The target is nitrogen regulatory protein P-II from Thermanaerothrix.

Target sequence: MYLVLMVVDDERFVDPLLTRWEQAGVSGVTIVESTGWARRSRKRPLALRYLYGQSGGREVLGNYTLLAIVPDEVMARRCLEEAEALIGDLDQPDTGVFAAWPLALAKGVPLRLADEG

Starting minibinder sequence: SPEQDEKIRKLIRVFRNRAENLQEILEELREDDESTEEKIKIIKAKIEYSEIMMAVMSSFLEYIKNPELREELKKVKKEFKELKDAFEELLKQQ

Predicted complex (target, then binder):
Amino acid sequence: MYLVLMVVDDERFVDPLLTRWEQAGVSGVTIVESTGWARRSRKRPLALRYLYGQSGGREVLGNYTLLAIVPDEVMARRCLEEAEALIGDLDQPDTGVFAAWPLALAKGVPLRLADEG
Amino acid sequence: SPEQDEKIRKLIRVFRNRAENLQEILEELREDDESTEEKIKIIKAKIEYSEIMMAVMSSFLEYIKNPELREELKKVKKEFKELKDAFEELLKQQ
């Protein structure tokens, strides 16, 4: 079992990436955004209202973090491949961050915002 | 390995940037003296976000071998704890 973390700098890639991961057999992706309470939301986060009205509309605070638990390293690497096929080389600036690491036990995972696929 | 450590540093910077984002949101919410239902929902969402990010960082700490990087990540996790506590206090004031 691997925890997969993907930070997406451009929100326009969030929905297409979720679609690619779902088609690859990844289920239960949690979207953790600046508002923190939106489940698999494709709508503008409520925090943007405060940022826009208070700080002049800075979008830099709208980054999205995607969390998934996948069965093995093969699936984790597939998640990376799908992300790079969509967004491009993640080693380039202003694209995103991908990381995955093994979980010793995958029951009681602290993914309170987990979404049903 | 030095390549692995650099990737870990990049991820720690991501977590740190998210903590800075939360600090800015906290300051904006403190300056807003209206206690709307929308504001309360945002505060509750930030508490939950902080909890999730702390749990993610705790899981990540198990796999960091470089003690300097472990301490850096522990500091960022502590920043999220302090932010969570501050959002909880703000919620009580609403």
């Amino acid at each position: 079992m691997y925890l997969v973390l993907m930070v997406v700098d451009d929100e326009r890639f969030v929905d297409p990436l979720l679609t690619r991961w779902e088609q690859a057999g990844v289920s239960g992706v949690t979207i953790v955004e600046s508002t923190g309470w939106a489940r698999r939301s494709r709508k503008r986060p409520l925090a943007l209202r405060y940022l826009y009205g208070q700080s002049g509309g800075r979008e830099v605070l709208g980054n999205y973090t995607l969390l998934a638990i996948v069965p093995d390293e093969v699936m984790a690497r597939r998640c990376l491949e799908e992300a790079e096929a969509l967004i491009g080389d993640l080693d380039q600036p202003d694209t995103g961050v991908f990381a995955a690491w093994p979980l010793a036990l995958a029951k009681g995972v602290p993914l309170r915002l987990a979404d049903e696929g | 390995s030095p390549e692995q450590d650099e990737k870990i540093r990049k991820l720690i910077r991501v977590f740190r940037n998210r903590a800075e984002n939360l600090q800015e949101i906290l300051e904006e919410l403190r300056e807003d003296d209206e206690s709307t239902e929308e504001k309360i929902k945002i505060i509750k969402a930030k508490i939950e976000y902080s909890e999730i990010m702390m749990a993610v960082m705790s899981s990540f700490l198990e796999y960091i071998k470089n003690p300097e990087l472990r301490e850096e990540l522990k500091k960022v996790k502590k920043e999220f704890k302090e932010l969570k506590d501050a959002f909880e206090e703000l919620l009580k004031q609403q």

Every structure and binding outcome described here is a computed prediction, with no experimental measurement behind it.

Design 1 makes the replacement N21W in helix 1 of the binder, where the asparagine only grazes target S34. Predicted binding is reduced. The variant has no reliable docking position, so its contacts cannot be read. An indole ring may be too bulky to sit beside this target loop.

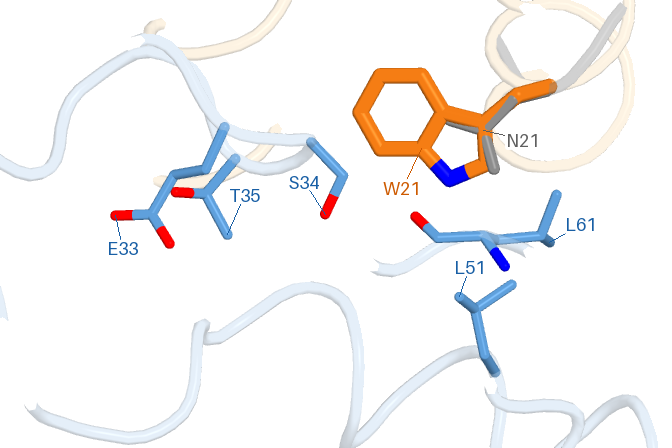
N21W near target S34, T35 and L61, with the old side chain in gray, the new one in orange and target residues in blue. Here and below, any dashes link polar atoms that lie close in one sampled model; the text counts only contacts that most of the models share.

Design 2 combines F15H, E24R and K39Q. Binder F15 rests on target L5 and binder K39 on target Y50, while E24 has no stable partner. Together they reduce predicted binding, and the binder's placement becomes uncertain. Putting a polar histidine against a leucine is a plausible cost, but the three effects cannot be separated.

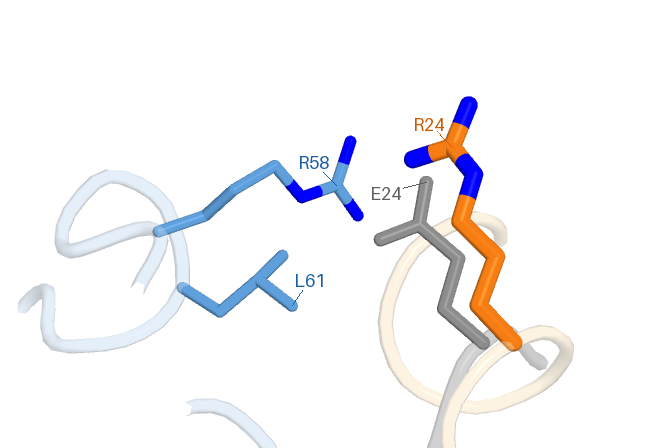
E24R with target R58 and L61.

Design 3 tests L29H, at a helix 1 leucine that lies against target Y50. Predicted binding is essentially unchanged, and the starting sequence remains the baseline. The histidine finds no lasting contact, the binder shifts, and its D32 and I42 also let go of Y50. That group of contacts therefore seems dispensable.

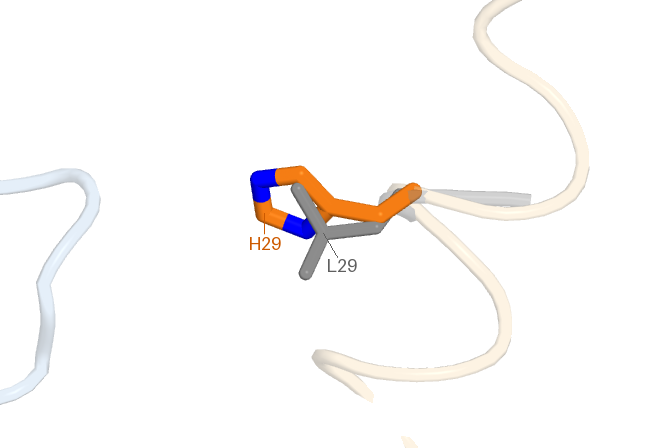
The binder replacement L29H.

Design 4 brings together I25T, Y49D and K74E. Binder I25 brushes target S34, Y49 in helix 2 packs against target V32, and K74 in helix 3 makes no regular contact. Predicted binding is improved, and all three enter the baseline. T25 now skims target T35, D49 stays against V32, and E74 remains unengaged. The pose moves, bringing binder N21 onto S34 and binder M53 onto V32, while binder D32 stops packing on target Y50. Smaller side chains at 25 and 49 may let the helices settle closer, although no single replacement can be credited.

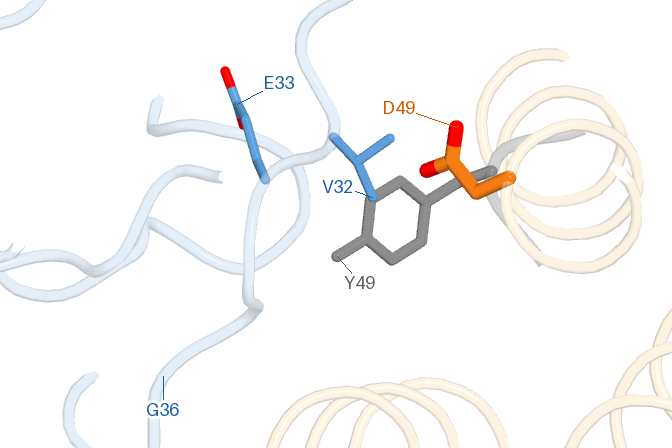
Y49D with target V32, E33 and G36.

Design 5 introduces Y63H in helix 2. The tyrosine lies against target W101 and P102 and hydrogen-bonds to the P102 backbone. This improves predicted binding, and H63 is carried forward. The pose shifts, but the histidine keeps the same packing and hydrogen bond, so the contacts alone do not explain the gain. A smaller ring that can still donate a hydrogen bond may simply fit better.

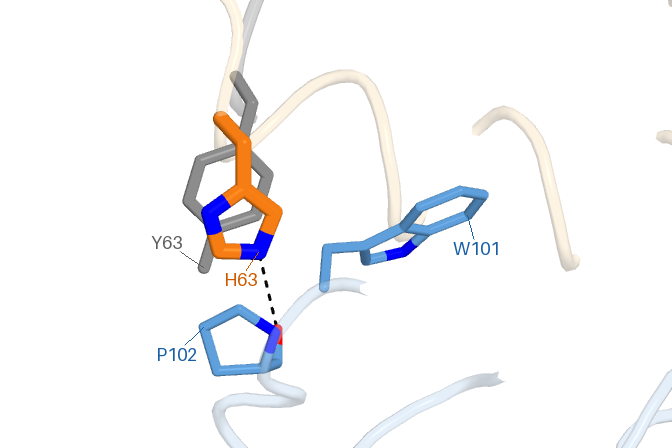
Y63H with target W101 and P102.

Design 6 carries N21H, L29I and F60I. In the current baseline these binder residues pack on target S34, W37 and W101, respectively. Predicted binding is greatly reduced, and no dependable complex emerges. A ring at 21 may crowd the loop, as suspected for N21W, and the two beta-branched isoleucines may suit their helices and tryptophan partners poorly. Any of these could contribute.

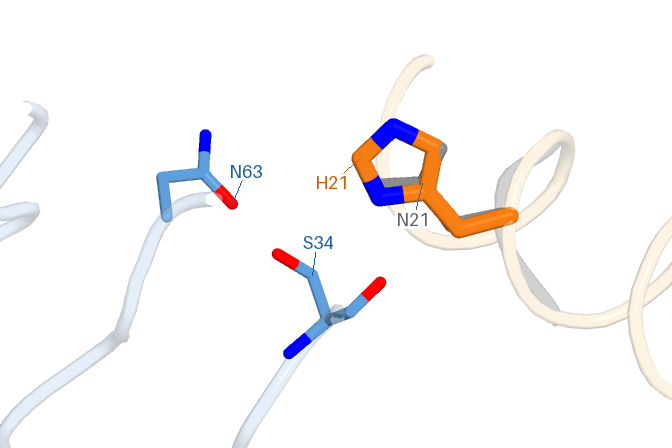
N21H with target S34 and N63.

Design 7 makes R18Y, K39D and K41M. Binder R18 lies across target V32 and S34 and hydrogen-bonds to the backbone of target E33. Binder K39 leans on target W37, and K41 has no consistent partner. The set leaves predicted binding about where it was and is not kept. Y18 preserves the backbone bond and packs along V32 to S34, D39 forms a salt bridge with target R42, and M41 stays free. In the shifted pose binder I42 gains target R39, but binder E28 and L29 stop packing on W37 and binder V14 leaves target V97. Gains and losses may cancel.

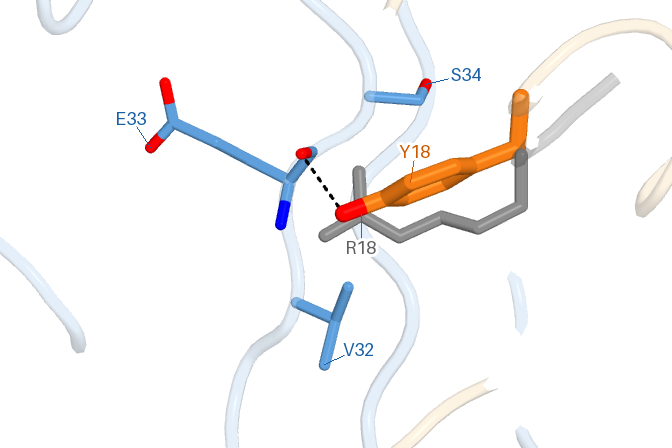
R18Y with target V32, E33 and S34.

Design 8 is the single replacement F60L, at a phenylalanine that sits against target W101. There is no appreciable change in predicted binding, so the baseline stands. Leucine still reaches W101, suggesting that this contact does not require an aromatic ring. Elsewhere, binder R18 gains a hydrogen bond to the backbone of target V32, while binder L11 and V14 lose target W101 and V97, respectively.

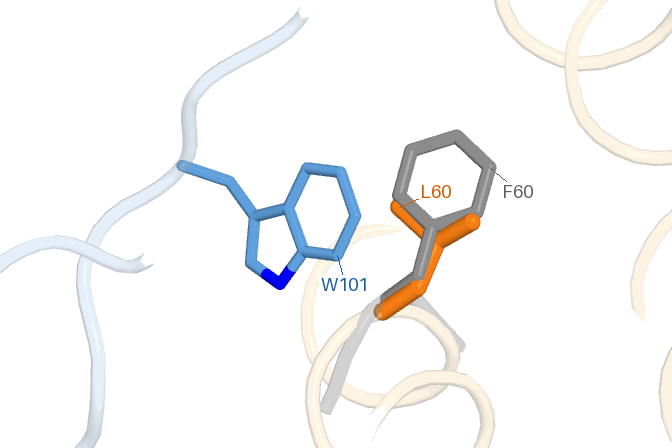
F60L with target W101.

Design 9 tests I42F in helix 2, where the isoleucine touches W37 and R40 of a target helix. Predicted binding is improved, and F42 joins the baseline. The partners stay the same. A broad, flat ring probably covers the tryptophan and the long arginine side chain more fully than isoleucine does.

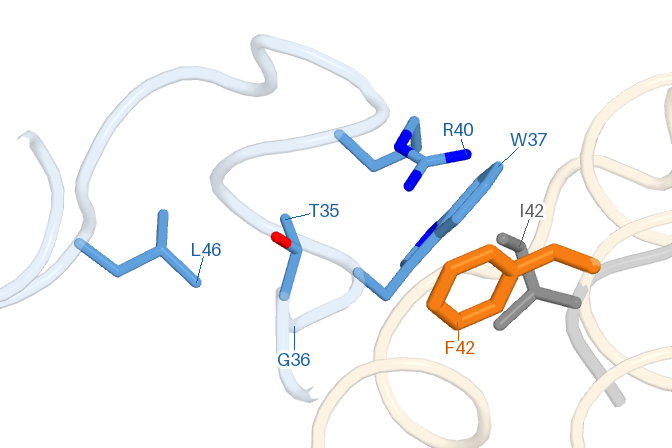
I42F with target W37, R40 and neighboring residues.

Design 10 combines E28L, F42R and M53F. Binder E28 packs on target W37 and A38 and hydrogen-bonds to their backbone, F42 covers target W37 and R40, and M53 meets target V32. The result is a large reduction in predicted binding, with no trustworthy pose. Leucine cannot make the side-chain hydrogen bonds of glutamate, arginine at 42 would bring positive charge beside R40, and phenylalanine is less adaptable than methionine. Which matters most is unresolved.

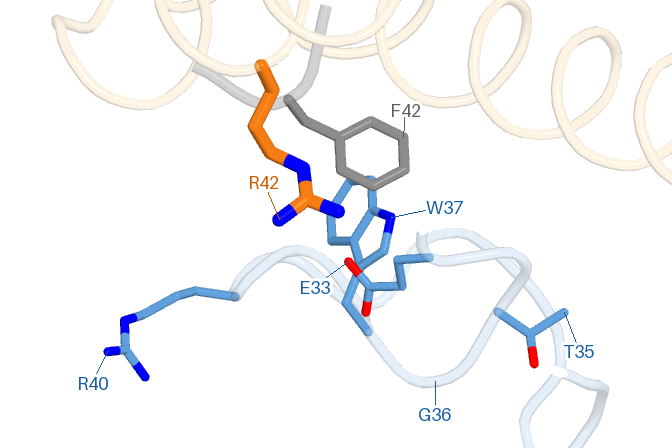
F42R with target E33, W37 and R40.

Design 11 contains F15I, N21F and S59K. Binder F15 contacts target L5, N21 lightly touches target S34, and S59 hydrogen-bonds to target W101. Predicted binding is sharply reduced, and the binder cannot be placed with confidence. The set repeats two suspect changes, removing the phenylalanine at 15 and adding a ring at 21. It also substitutes a long, charged side chain for a small serine, so the cause remains ambiguous.

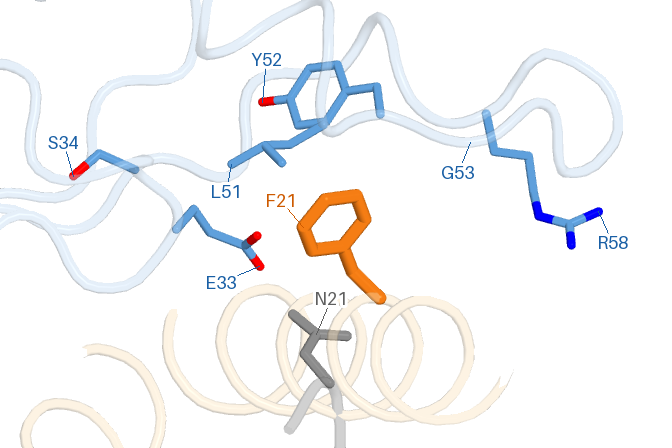
N21F with target S34, L51, Y52 and R58.

Design 12 makes E28Y, V56F and F60Y. Binder E28 holds the backbone of target W37 and A38, V56 nestles among target L3, L67 and W101, and F60 also adjoins W101. These replacements strongly reduce predicted binding and leave the docking unresolved. Phenylalanine may overfill the space that valine occupies, and tyrosine is unlikely to reproduce the backbone bonds of glutamate.

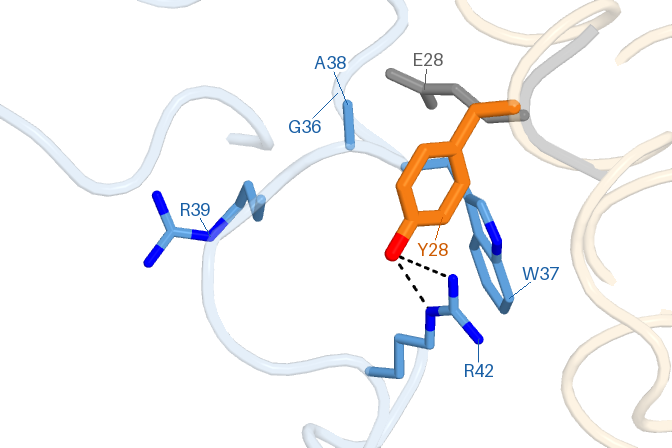
E28Y with target W37, A38, R39 and R42.

Design 13 pairs F60Y with R18I and H63D. Binder R18 touches target S34 and bonds to the backbone of target E33. Binder F60 and H63 both lie on target W101, and H63 also packs on and bonds to target P102. Predicted binding is roughly unchanged, and the baseline is retained. I18 meets target G62 instead, Y60 and D63 stay on W101, and the P102 contacts disappear. New packing of binder L22 on S34 and binder E38 on target W37 may compensate. Because Y60 is tolerated here, E28Y and V56F become the likelier causes of the loss in design 12.

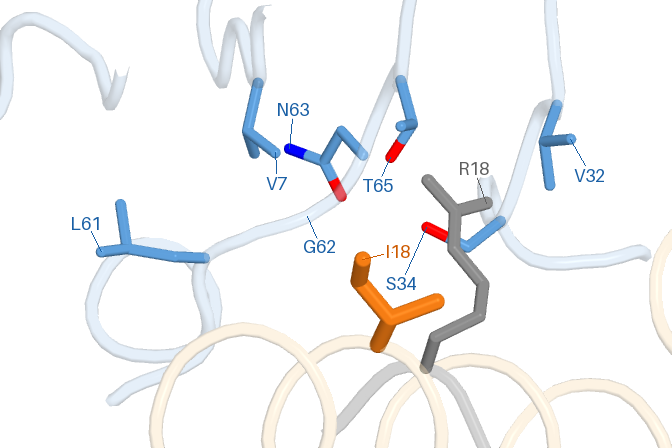
R18I with target V32, S34, G62 and T65.

Design 14 tests E62S, at a helix 2 glutamate that just reaches target A104. Predicted binding stays much the same, and the replacement is not adopted. Serine makes no persistent contact, while binder N21 gains a hydrogen bond to the backbone of target S34. Position 62 appears to be peripheral.

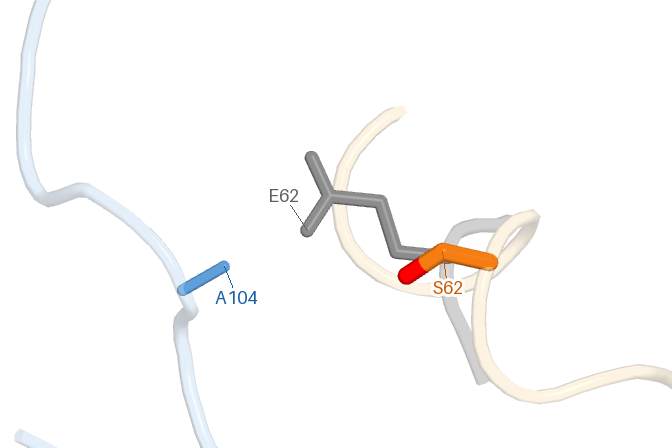
E62S with target A104.

Design 15 introduces L11Y in helix 1, where the leucine packs on target A99 and W101. Predicted binding is reduced. The tyrosine keeps A99, reaches target V97 and hydrogen-bonds to the backbone of target F98, but loses W101. The new bond apparently does not make up for the leucine's nonpolar fit against the tryptophan.

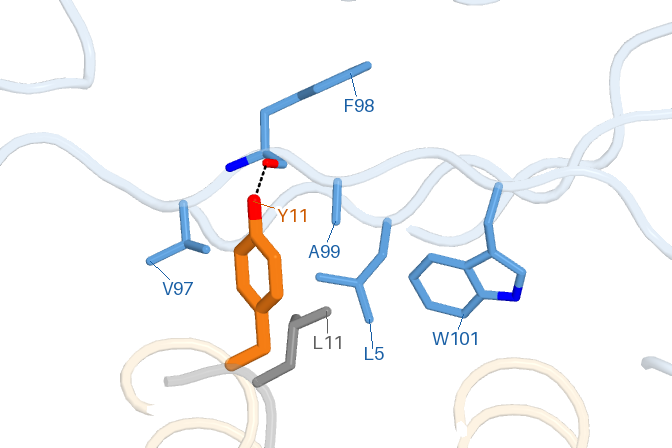
L11Y with target V97, F98, A99 and W101.

Design 16 makes S59Y alone, at the serine that hydrogen-bonds to target W101. This greatly reduces predicted binding, and no convincing bound arrangement is found. Tyrosine has a hydroxyl too, but holds it much farther from the helix on a bulky ring. The site probably needs a small side chain, which would also fit the result for the design containing S59K.

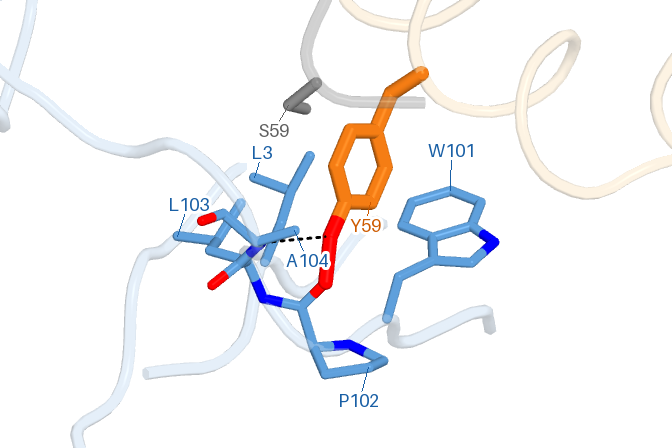
S59Y with target L3 and W101 through A104.

Design 17 places A55P in helix 2, where the alanine touches target P110. Predicted binding is effectively unchanged, and the baseline keeps its alanine. Proline maintains the P110 contact, and binder K46 gains a hydrogen bond to the backbone of target T35. Proline usually disrupts a helix, and the contacts do not explain why it is tolerated here.

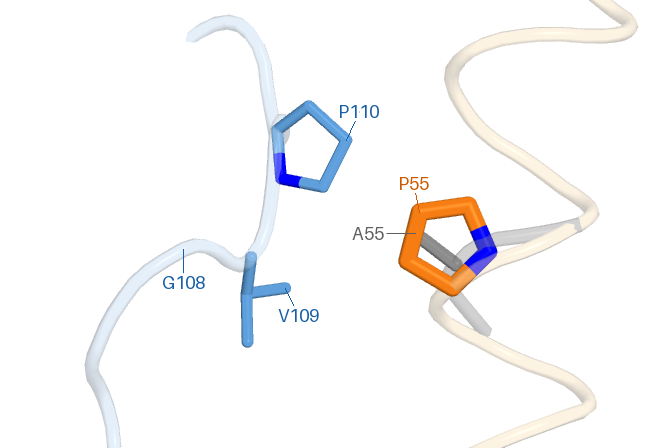
A55P with target G108, V109 and P110.

Design 18 combines R18Q, A45E and F60M. Binder R18 contacts target S34 and the backbone of target E33, A45 has no steady partner, and F60 rests on target W101. Predicted binding is improved, and all three are kept. Q18 packs on target G62 and hydrogen-bonds to its backbone and to target T65. E45 forms a salt bridge with target R40, and M60 remains on W101. Binder T25 gains target G36, while binder V14 loses target V97. The new polar pairings are a plausible source of the gain, though none is tested alone.

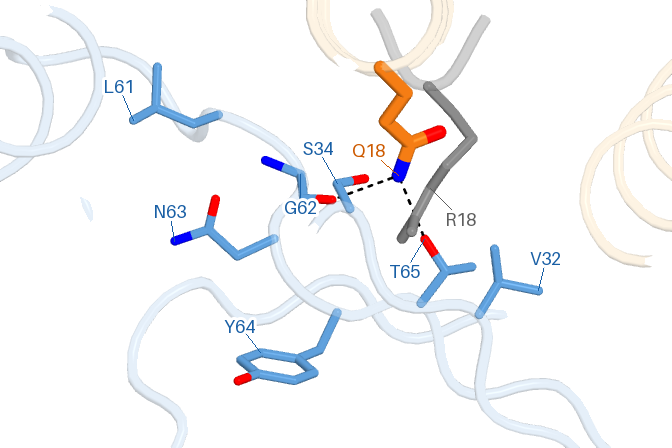
R18Q with target G62, T65 and surrounding residues.

Design 18 is the best overall, with a confidently modelled interface and predicted binding greatly improved over the start. It carries R18Q, I25T, I42F, A45E, Y49D, F60M, Y63H and K74E.

Final sequence: SPEQDEKIRKLIRVFRNQAENLQETLEELREDDESTEEKIKFIKEKIEDSEIMMAVMSSMLEHIKNPELREELEKVKKEFKELKDAFEELLKQQ

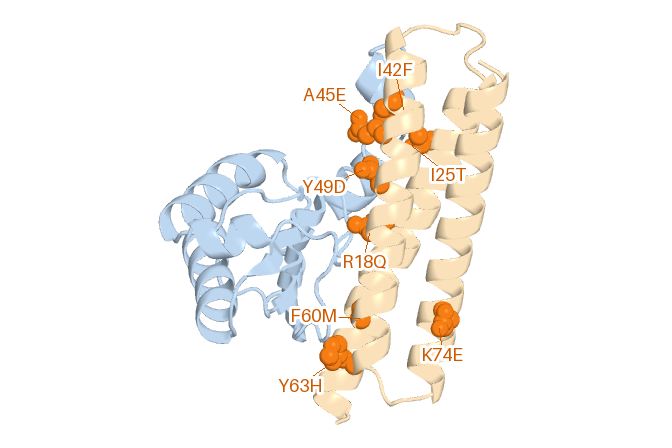
The final complex, with the target in pale blue, the binder in pale orange and side chains that differ from the start as orange spheres.

The predictions favor a binder that holds two target tryptophans and the surface between them. Around target W101, they favor leucine at binder position 11, a small hydrogen-bonding serine at 59, and histidine over tyrosine at 63. Position 60 keeps its contact as phenylalanine, leucine, tyrosine or methionine. Binder F15 on target L5 and the compact V56 among target L3, L67 and W101 look worth preserving, although each is changed only in combination.

At target W37 and R40, the predictions favor phenylalanine over isoleucine at binder position 42. The best design supports this with E28 bonding to the backbone of target W37 and A38, and E45 pairing with R40. Its other acidic residues also meet positive charges, with binder E20 and E24 at target R49 and binder D32 and E34 at target K43. Between the tryptophans, it uses modest polar side chains at binder positions 18, 21, 25 and 49, with M53 against target V32.

The clearest changes to avoid are tryptophan at binder position 21 and tyrosine at 11 or 59, each of which reduces predicted binding on its own. Grouped replacements also argue, less firmly, against other rings at 21, extra bulk at 56, loss of the glutamate at 28 and positive charge at 42.